Side-chain chemistry at a nanobody interface with a plant methyltransferase domain

A protein surface that mixes charged, polar and nonpolar groups is difficult to bind, because a partner must cover the nonpolar parts while compensating the polar ones for the water they lose. The site considered here poses this problem across helices, strands and loops of a methyltransferase type 11 domain-containing protein from flowering plants (Mesangiospermae). The binder is a nanobody. All structures and binding outcomes are model predictions, and experiments might show something different.

The target sequence, possibly a single domain of the protein, is: MSAPAMAKLLLVSVLETLGWRPSCLVAEHYEKVVGTDVSEDQLKLARPHPRIRYLYTPESITDDELVALIGGENSADLVTVAQAVHWFDLPKFYSNVTRLLRKPGGVIAVWGYNQIEVSPIFDPIMDRFHGTIVSHWHPKIQYVFDGYKTLPFPFESVGLGSEGKPILLDIPKKLSFEGFLKLLRSWSAVTTAKDQGVDLLSDGVVKEFERAWGGPGLVRSVVYKVFMIAGKVKL

The starting nanobody sequence is: QVQLQESGGGLVQAGGSLRLSCAASGSDFSRLRIGWYRQAPGKQREFVAISNSYSTSYAGSVKGRFTISRDNAKNTVYLQMNSLEPEDTAVYYCNVERSSGDYWGQGTQVTVSA

Here is the predicted structure of the unmutated complex.
């Protein structure tokens, strides 16, 4: 008996933020993983893995160069995008995905979240913070706010959500208070405000979060309220 | 378990307004992802509006005309529909999203006459 020995390519076009290592989590199921980002800083945070190749894909790269760099036409068994697809030039990105995905059977999966659950005491404070920063987001955040319900997704469903009908997943994760702050500091609304001289995470805000968290040394089980759509190329 | 009860549907002339209500029971209302879908005859159910605990979002076809709001004290979500068009004619469903599956109301008919 022989197992299939063919290289299976996973493309991860994702911000590999601290605490989220999707490329590492799936690497045990694929022979080859390619992780890409337009940000060299995000790639520096990526965890090394023997089956993962991390590629810097600057915004100036041509579509043909990008496709060739990743593995060529029909080379990818799975493309995943975590918490990022809403920022993309979607027609261009989906065109490239269509070229890269193996036909038949290659899959794209996109996911994000717009809410976490920490505790009954903490969550109202977090909701208030969300409300105070809403205006600092780029307008494309609306895809995240509606849970990808309006996200264009021109792929045939594989039973894990579809265009206009994402599925929901509760993803538990252990998170330190320091990890929580790093998460907030990674949000584009926060970084954009800081670039304009506004610190949305002032000492007072951080102290209020810290008190509600239960102290800076407490690690909590939190739940990410994830929404996801997966599909394959339409024939 | 979440139970949803819609009300406020009816017949209205084009250009008119209606307000739909959705009462929710059996859950922590303030953190629910709760919203509205609609289904016109012969069409698939489509997204209209959703509220989470800090933001609201709308389908492009209703943006600027419809407003979703919630009253946490009454465990009720509202859909204020202004500048109604005949194309808005549909059964409107309240929805709560959960990873264990969606909860749906029975729907309320909205009919917009020319």
């Amino acid at each position: 008996m022989s197992a299939p020995a063919m290289a299976k390519l996973l493309l991860v076009s994702v911000l590999e933020t601290l605490g989220w290592r999707p490329s590492c989590l799936v690497a045990e199921h694929y022979e080859k993983v390619v992780g890409t980002d337009v940000s060299e800083d995000q790639l520096k945070l990526a965890r090394p893995h023997p089956r993962i190749r991390y590629l810097y894909t600057p915004e100036s790269i041509t579509d043909d160069e990008l496709v060739a760099l990743i593995g060529g036409e029909n080379s990818a068994d799975l493309v995943t995008v975590a918490q990022a697809v809403h920022w993309f030039d979607l027609p261009k990105f989906y065109s490239n995905v269509t070229r890269l995905l193996r036909k038949p059977g290659g899959v794209i999966a996109v996911w994000g979240y717009n809410q976490i659950e920490v505790s009954p005491i903490f969550d109202p404070i977090m909701d208030r913070f969300h409300g105070t920063i809403v205006s600092h987001w780029h307008p494309k955040i609306q895809y995240v706010f509606d849970g990808y319900k309006t996200l264009p997704f021109p792929f045939e469903s594989v039973g894990l959500g579809s265009e206009g009908k994402p599925i929901l997943l509760d993803i538990p994760k252990k998170l330190s208070f320091e990890g929580f702050l790093k998460l907030l500091r990674s949000w584009s609304a926060v970084t954009t405000a800081k670039d304009q001289g506004v610190d949305l995470l002032s000492d007072g805000v951080v102290k209020e979060f810290e008190r509600a968290w239960g102290g800076p040394g407490l690690v909590r089980s939190v739940v990410y309220k994830v929404f996801m759509i997966a599909g394959k190329v339409k024939l | 378990q979440v139970q949803l009860q819609e009300s406020g549907g009816g017949l209205v002339q084009a250009g008119g307004s209606l307000r739909l209500s959705c009462a929710a029971s059996g859950s922590d209302f303030s953190r629910l992802r709760i919203g509205w879908y609609r289904q016109a005859p012969g069409k698939q159910r489509e997204f209209v509006a959703i509220s989470n605990s800090y933001s609201t979002s709308y389908a492009g076809s209703v943006k600027g005309r419809f407003t979703i709001s919630r009253d946490n004290a009454k465990n009720t979500v509202y859909l204020q529909m202004n500048s109604l068009e005949p194309e808005d004619t549909a059964v409107y469903y309240c929805n709560v999203e959960r990873s264990s599956g969606d909860y749906w109301g029975q729907g309320t008919q909205v009919t917009v006459s020319a």

Residues are numbered sequentially along each chain, without an antibody numbering scheme. Each candidate carries one change to the nanobody and is compared with the working design, the best so far, which is initially the starting sequence.

The first candidate has tyrosine in place of Arg33, a residue of the binding loop CDR1 that forms a hydrogen bond with the target's Asn114. It is far inferior by the score. The model cannot place it on the target with confidence, perhaps because a rigid phenol cannot reproduce the flexible reach of arginine.

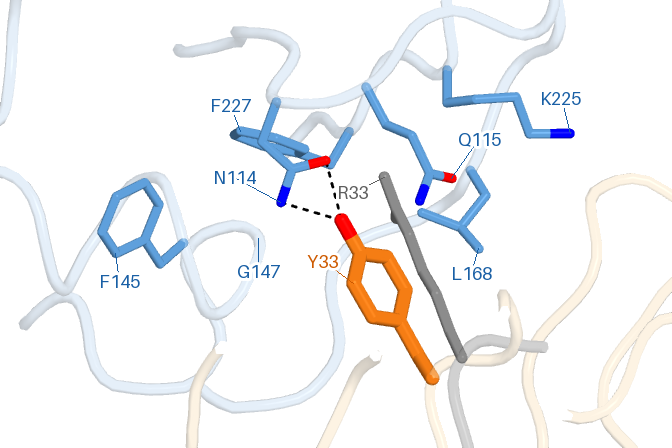
Tyrosine in place of Arg33, with the old side chain gray, the new one orange, and target residues, including Asn114, Gln115 and Phe145, blue. The close-ups each come from a single predicted structure, whose polar contacts are dashed; the text counts only contacts that most of the models share.

In CDR2, Tyr54 lies against the target's His130 and Phe145 and hydrogen-bonds to the backbone of its Asn114. Glutamate in place of Tyr54 gives a greatly inferior score. No reliable bound arrangement emerges, and a likely reason is the cost of drawing a carboxylate out of water to lie against aromatic rings.

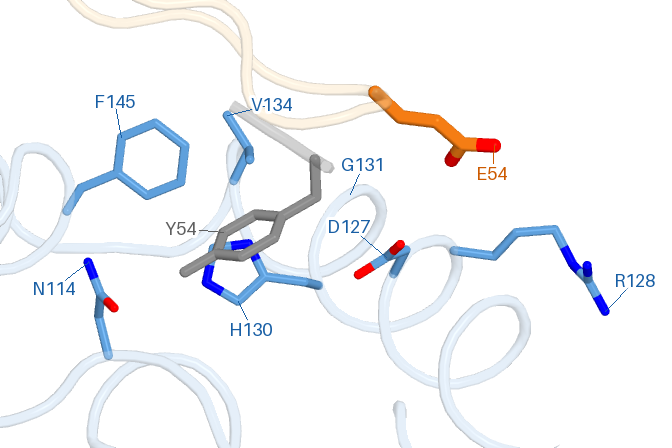
Glutamate in place of Tyr54, with the target's Asn114, Asp127, His130 and Phe145.

Alanine in place of Tyr54 reduces the side chain that meets the target's His130 and Phe145 to a methyl group. This candidate is far inferior by the score, and its position on the target is uncertain. Since alanine brings no charge, the loss of side-chain bulk appears to be damaging in itself.

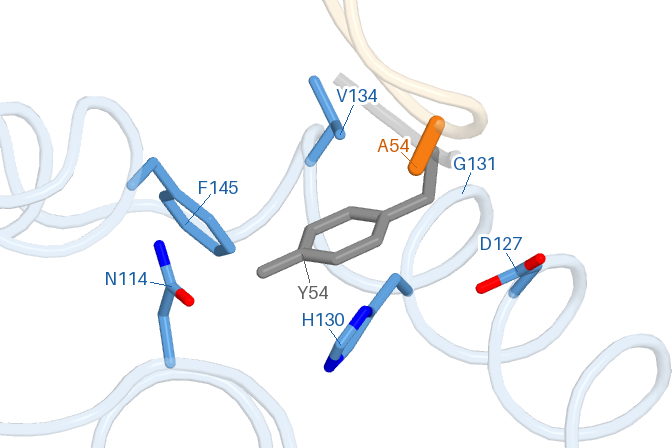
Alanine in place of Tyr54, with the target's His130, Val134 and Phe145.

Serine in place of Arg33 puts a short, neutral side chain where arginine reaches the target's Asn114. By the score, the result is inferior. Ser33 makes no lasting contact, probably for lack of length. Hydrogen bonds appear elsewhere, from the nanobody's Asn52 to the backbone of target Phe145, from its Thr56 backbone to target Gln142, and from its Ser57 to target Asp146, but they evidently do not compensate.

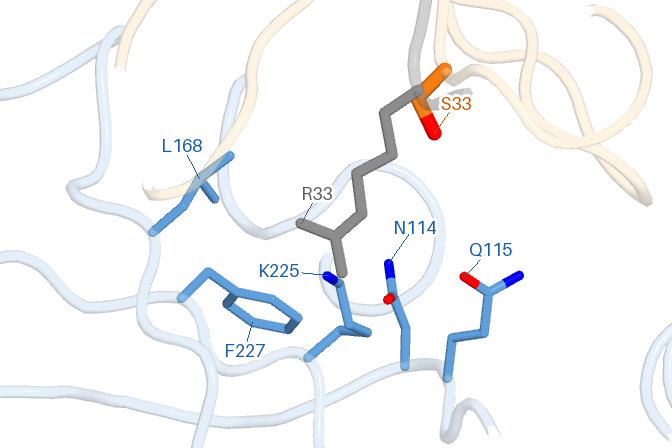
Serine in place of Arg33, with the target's Asn114, Gln115 and Leu168.

Glu97, in CDR3, forms a salt bridge with the target's Lys149. With glycine in place of Glu97, the design is inferior by a wide margin and yields no dependable complex. Loss of the charge pair is a plausible cause, although glycine may also loosen the loop.

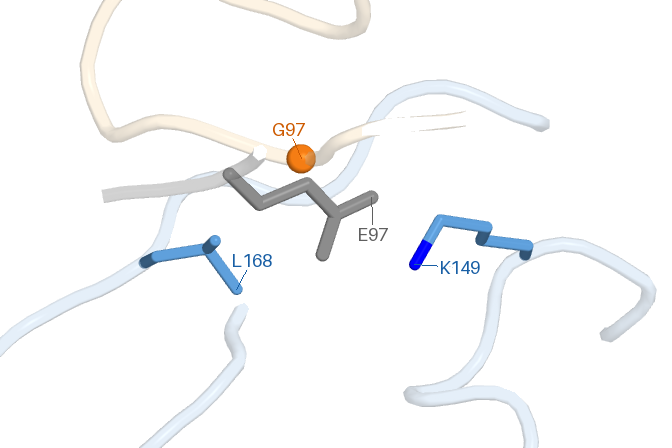
Glycine in place of Glu97, with the target's Lys149 and Leu168.

The next change is lysine in place of Ser57, a CDR2 residue that rests against the target's Asp146 and hydrogen-bonds to its backbone. The candidate is far inferior by the score, with no well-defined binding mode. Although a positive charge might seem suited to an aspartate, the long side chain may not fit where serine approaches so closely.

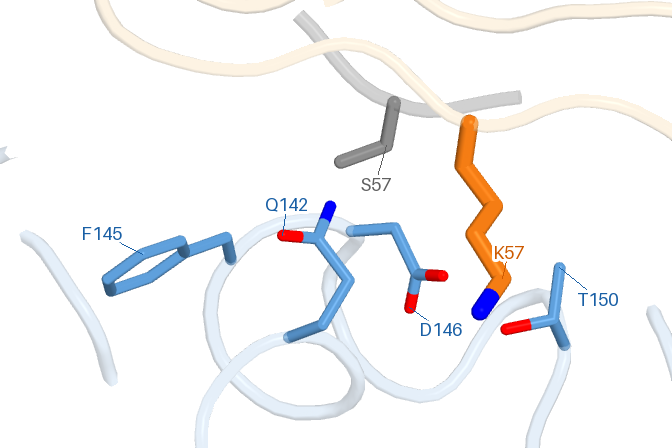
Lysine in place of Ser57, with the target's Gln142, Phe145 and Asp146.

Arg31 of CDR1 forms salt bridges with the target's Asp123 and Asp127, lies against these residues and Gln115, and hydrogen-bonds to the backbone of target Ile116. Serine in place of Arg31 proves greatly inferior by the score. The model finds no convincing placement, presumably because serine has neither the charge nor the length to engage this acidic patch.

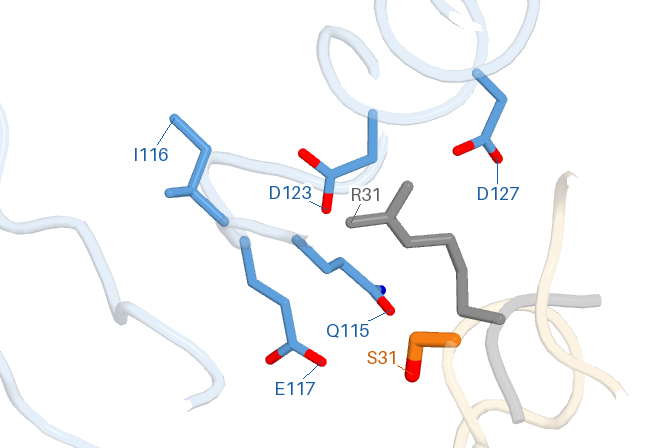
Serine in place of Arg31, with the target's Gln115, Ile116, Asp123 and Asp127.

Tryptophan in place of Arg33 exchanges the hydrogen-bond partner of target Asn114 for a broad aromatic ring. This candidate is inferior by the score. The indole settles against the target's Asn114, Asp146 and Gly147, and the nanobody's Asn52, Thr56 and Ser57 gain the same hydrogen bonds as with serine at position 33. Packing seems an incomplete substitute for arginine's polar tip, though the contacts do not explain why tryptophan costs less than tyrosine.

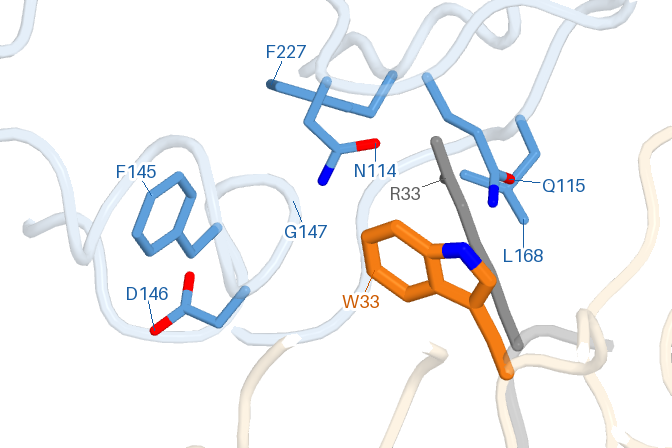
Tryptophan in place of Arg33, with the target's Asn114, Asp146 and Gly147.

Glycine in place of Tyr54 removes the whole side chain that covers the target's His130 and Phe145. The score is far inferior, and no bound structure is predicted with confidence. As with alanine, the likely fault is that too little remains to cover these rings.

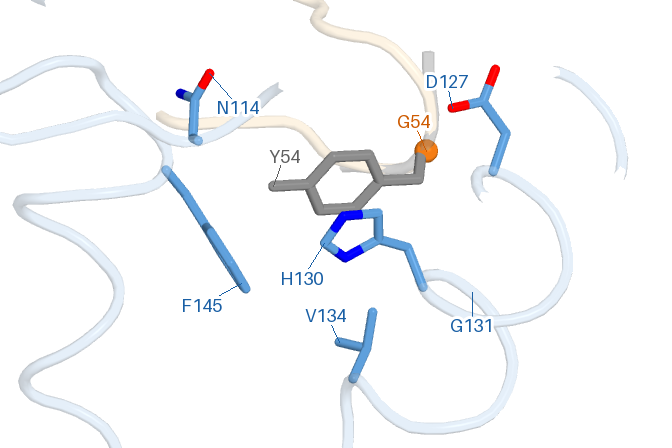
Glycine in place of Tyr54, overlaid on the earlier design's pose, with the target's Asn114, His130 and Phe145.

Another candidate carries histidine in place of Arg31, the salt-bridge partner of the target's Asp123 and Asp127. It is inferior to the working design. His31 only grazes target Pro124 and Asp127, as might be expected of a shorter, mostly neutral side chain. New hydrogen bonds from the nanobody's Arg33 to the backbone of target Phe145, its Thr56 backbone to target Gln142 and its Ser57 to target Asp146 appear insufficient to offset the loss.

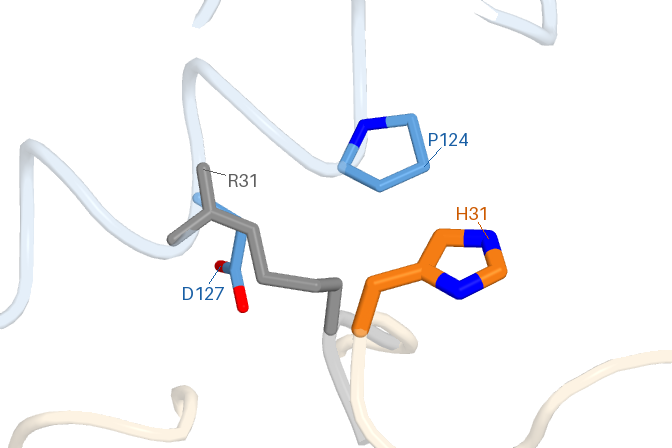
Histidine in place of Arg31, with the old binder overlaid on the new pose beside the target's Pro124 and Asp127.

Ser99 of CDR3 sits against Leu168 and Leu169 on a target strand and hydrogen-bonds to the adjacent Asp170. Glycine in place of Ser99 makes the design inferior by the score. Gly99 merely brushes those residues and target Lys225. The nanobody's Arg33 gains a hydrogen bond to the backbone of target Phe145, but its Arg31 loses contact with target Gln115 and Ile116, suggesting that the serine helps to seat more than its own loop.

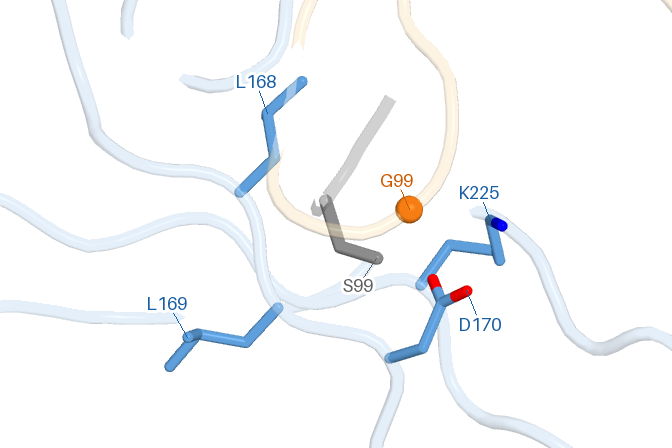
Glycine in place of Ser99, with the target's Leu168, Leu169, Asp170 and Lys225.

Isoleucine in place of Tyr54 offers a branched hydrocarbon to the target's His130 and Phe145, with no hydroxyl for the backbone of target Asn114. The candidate is superior by the score and becomes the working design. Ile54 fits against Asn114, His130 and Phe145, which suggests that the position needs nonpolar bulk, lacking in glutamate, alanine and glycine, more than it needs a ring.

The surrounding contacts also shift and may share in the gain. The nanobody's Arg33 and Asn52 now hydrogen-bond to the target backbone at Asp146 and Phe145, respectively, and its Thr56 backbone bonds to target Gln142. Meanwhile, its Phe47 parts from target Thr150 and its Ile50 from target Asp146, and its Ser53 loses a hydrogen bond to target Asp127.

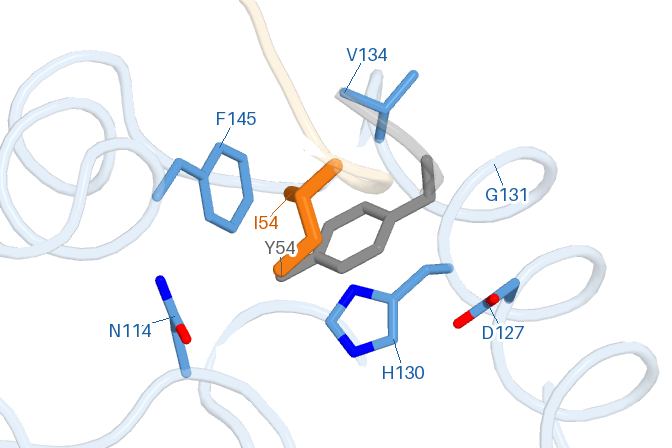
Isoleucine in place of Tyr54, with the target's Asn114, His130 and Phe145.

In the working design, now carrying Ile54, Ser57 hydrogen-bonds to the target's Gln142 and Asp146 and rests against the latter. Aspartate in place of Ser57 is far inferior by the score, leaving no trustworthy complex. Repulsion from Asp146 is likely, and together with the lysine result this points to a preference for a small, neutral side chain.

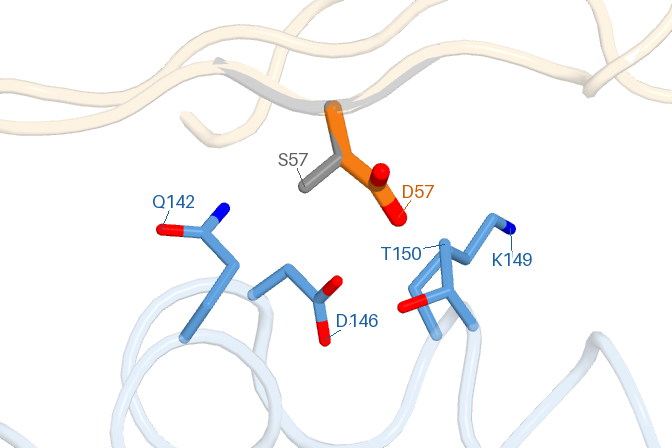
Aspartate in place of Ser57, overlaid on the earlier design's pose, with the target's Gln142, Asp146 and Lys149.

Ser53, in CDR2, hydrogen-bonds to the target's Gln115 at this stage. With asparagine in place of Ser53, the score is superior, and the change joins Ile54 in the working design. Asn53 keeps the bond to Gln115 and also bonds to target Asp127, while the nanobody's Ile54 gains contact with Gln115. The longer amide can probably span partners that the serine hydroxyl does not reach together.

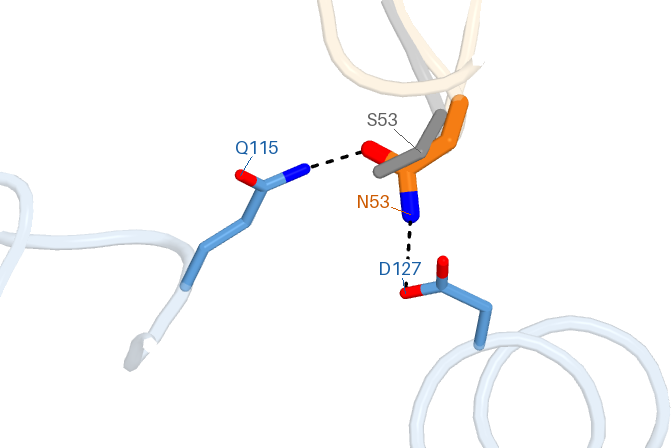
Asparagine in place of Ser53, with the target's Gln115 and Asp127.

Tyrosine in place of Arg98 alters a CDR3 residue that has only glancing contact with the target's Leu168. The candidate is greatly inferior by the score. Tyr98 touches Leu168 just as lightly, so local contacts do not explain the result. The effect may be indirect, since the nanobody's Glu97 loses a salt bridge with target Lys165 and its Ile54 loses contact with target Gln115.

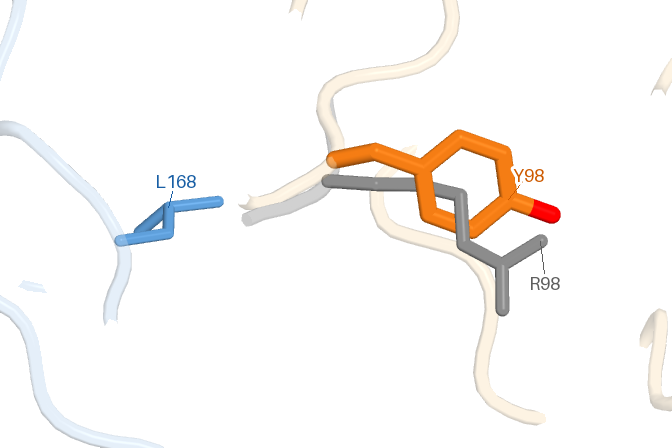
Tyrosine in place of Arg98, with the target's Leu168.

In the working design, Arg31 still pairs with the target's Asp123 and Asp127, lies against its Gln115 and bonds to the backbone of its Ile116. Phenylalanine in place of Arg31 gives a far inferior score, and the model settles on no reliable complex. The ring offers bulk but neither charge nor hydrogen-bond donors, so size alone seems inadequate at this acidic patch.

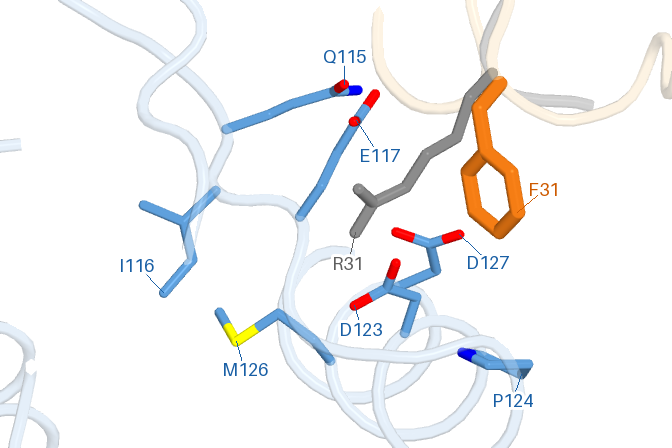
Phenylalanine in place of Arg31, overlaid on the earlier design's pose, with the target's Gln115, Ile116, Asp123 and Asp127.

Ser55 of CDR2 lies against the target's Phe145, and leucine in place of Ser55 adds nonpolar bulk there. By the score, this candidate is far inferior. Leu55 meets both Trp137 and Phe145 of the target, but the nanobody sits differently, suggesting that the larger side chain is accommodated only by disturbing the wider interface.

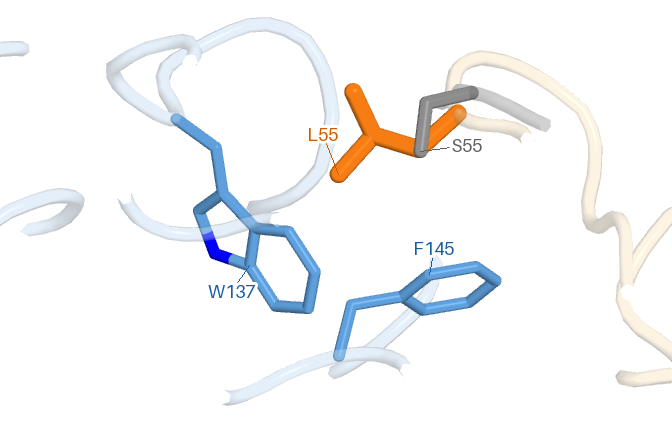
Leucine in place of Ser55, with the old binder overlaid on the new pose beside the target's Trp137 and Phe145.

The best design overall carries asparagine in place of Ser53 and isoleucine in place of Tyr54. It is far superior to the starting nanobody by the score, and its interface is predicted with confidence. Its sequence is: QVQLQESGGGLVQAGGSLRLSCAASGSDFSRLRIGWYRQAPGKQREFVAISNNISTSYAGSVKGRFTISRDNAKNTVYLQMNSLEPEDTAVYYCNVERSSGDYWGQGTQVTVSA

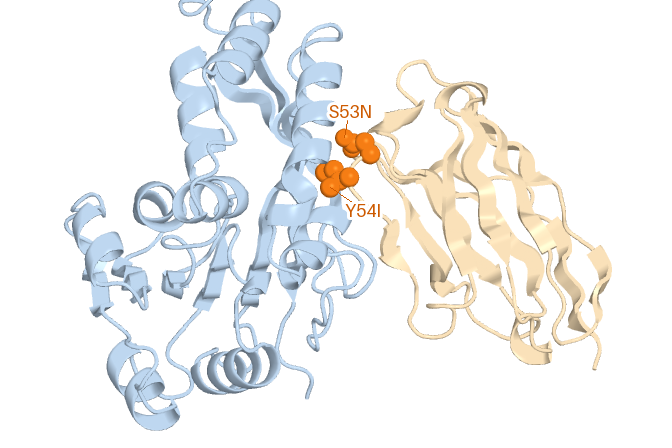
The whole final complex, with the target pale blue, the nanobody pale orange, and its changed side chains, Asn53 and Ile54, as orange spheres.

The predictions favor a binder that meets the target's charged groups with opposite charges and covers its aromatic patch. Nanobody position 31 calls for a long, positive side chain facing target Asp123 and Asp127, where serine, histidine and phenylalanine all fall short of arginine. Glutamate at position 97 pairs with target Lys149 and Lys165. The nanobody's Tyr37, Phe47 and Ile50 also meet the first of these lysines, and its Asp102 the second, although their contributions are untested. Over target His130 and Phe145, position 54 does best with the nonpolar bulk of isoleucine, and poorly with a tiny or acidic side chain.

Around these anchors, the predictions favor polar side chains of suitable length: asparagine at position 53 to span target Gln115 and Asp127, arginine at position 33 to reach the target backbone, and serines at positions 55, 57 and 99, where the surfaces lie close. They argue against serine or an aromatic ring at 33, leucine's bulk at 55, either charge at 57, tyrosine at 98, and glycine at 97 or 99.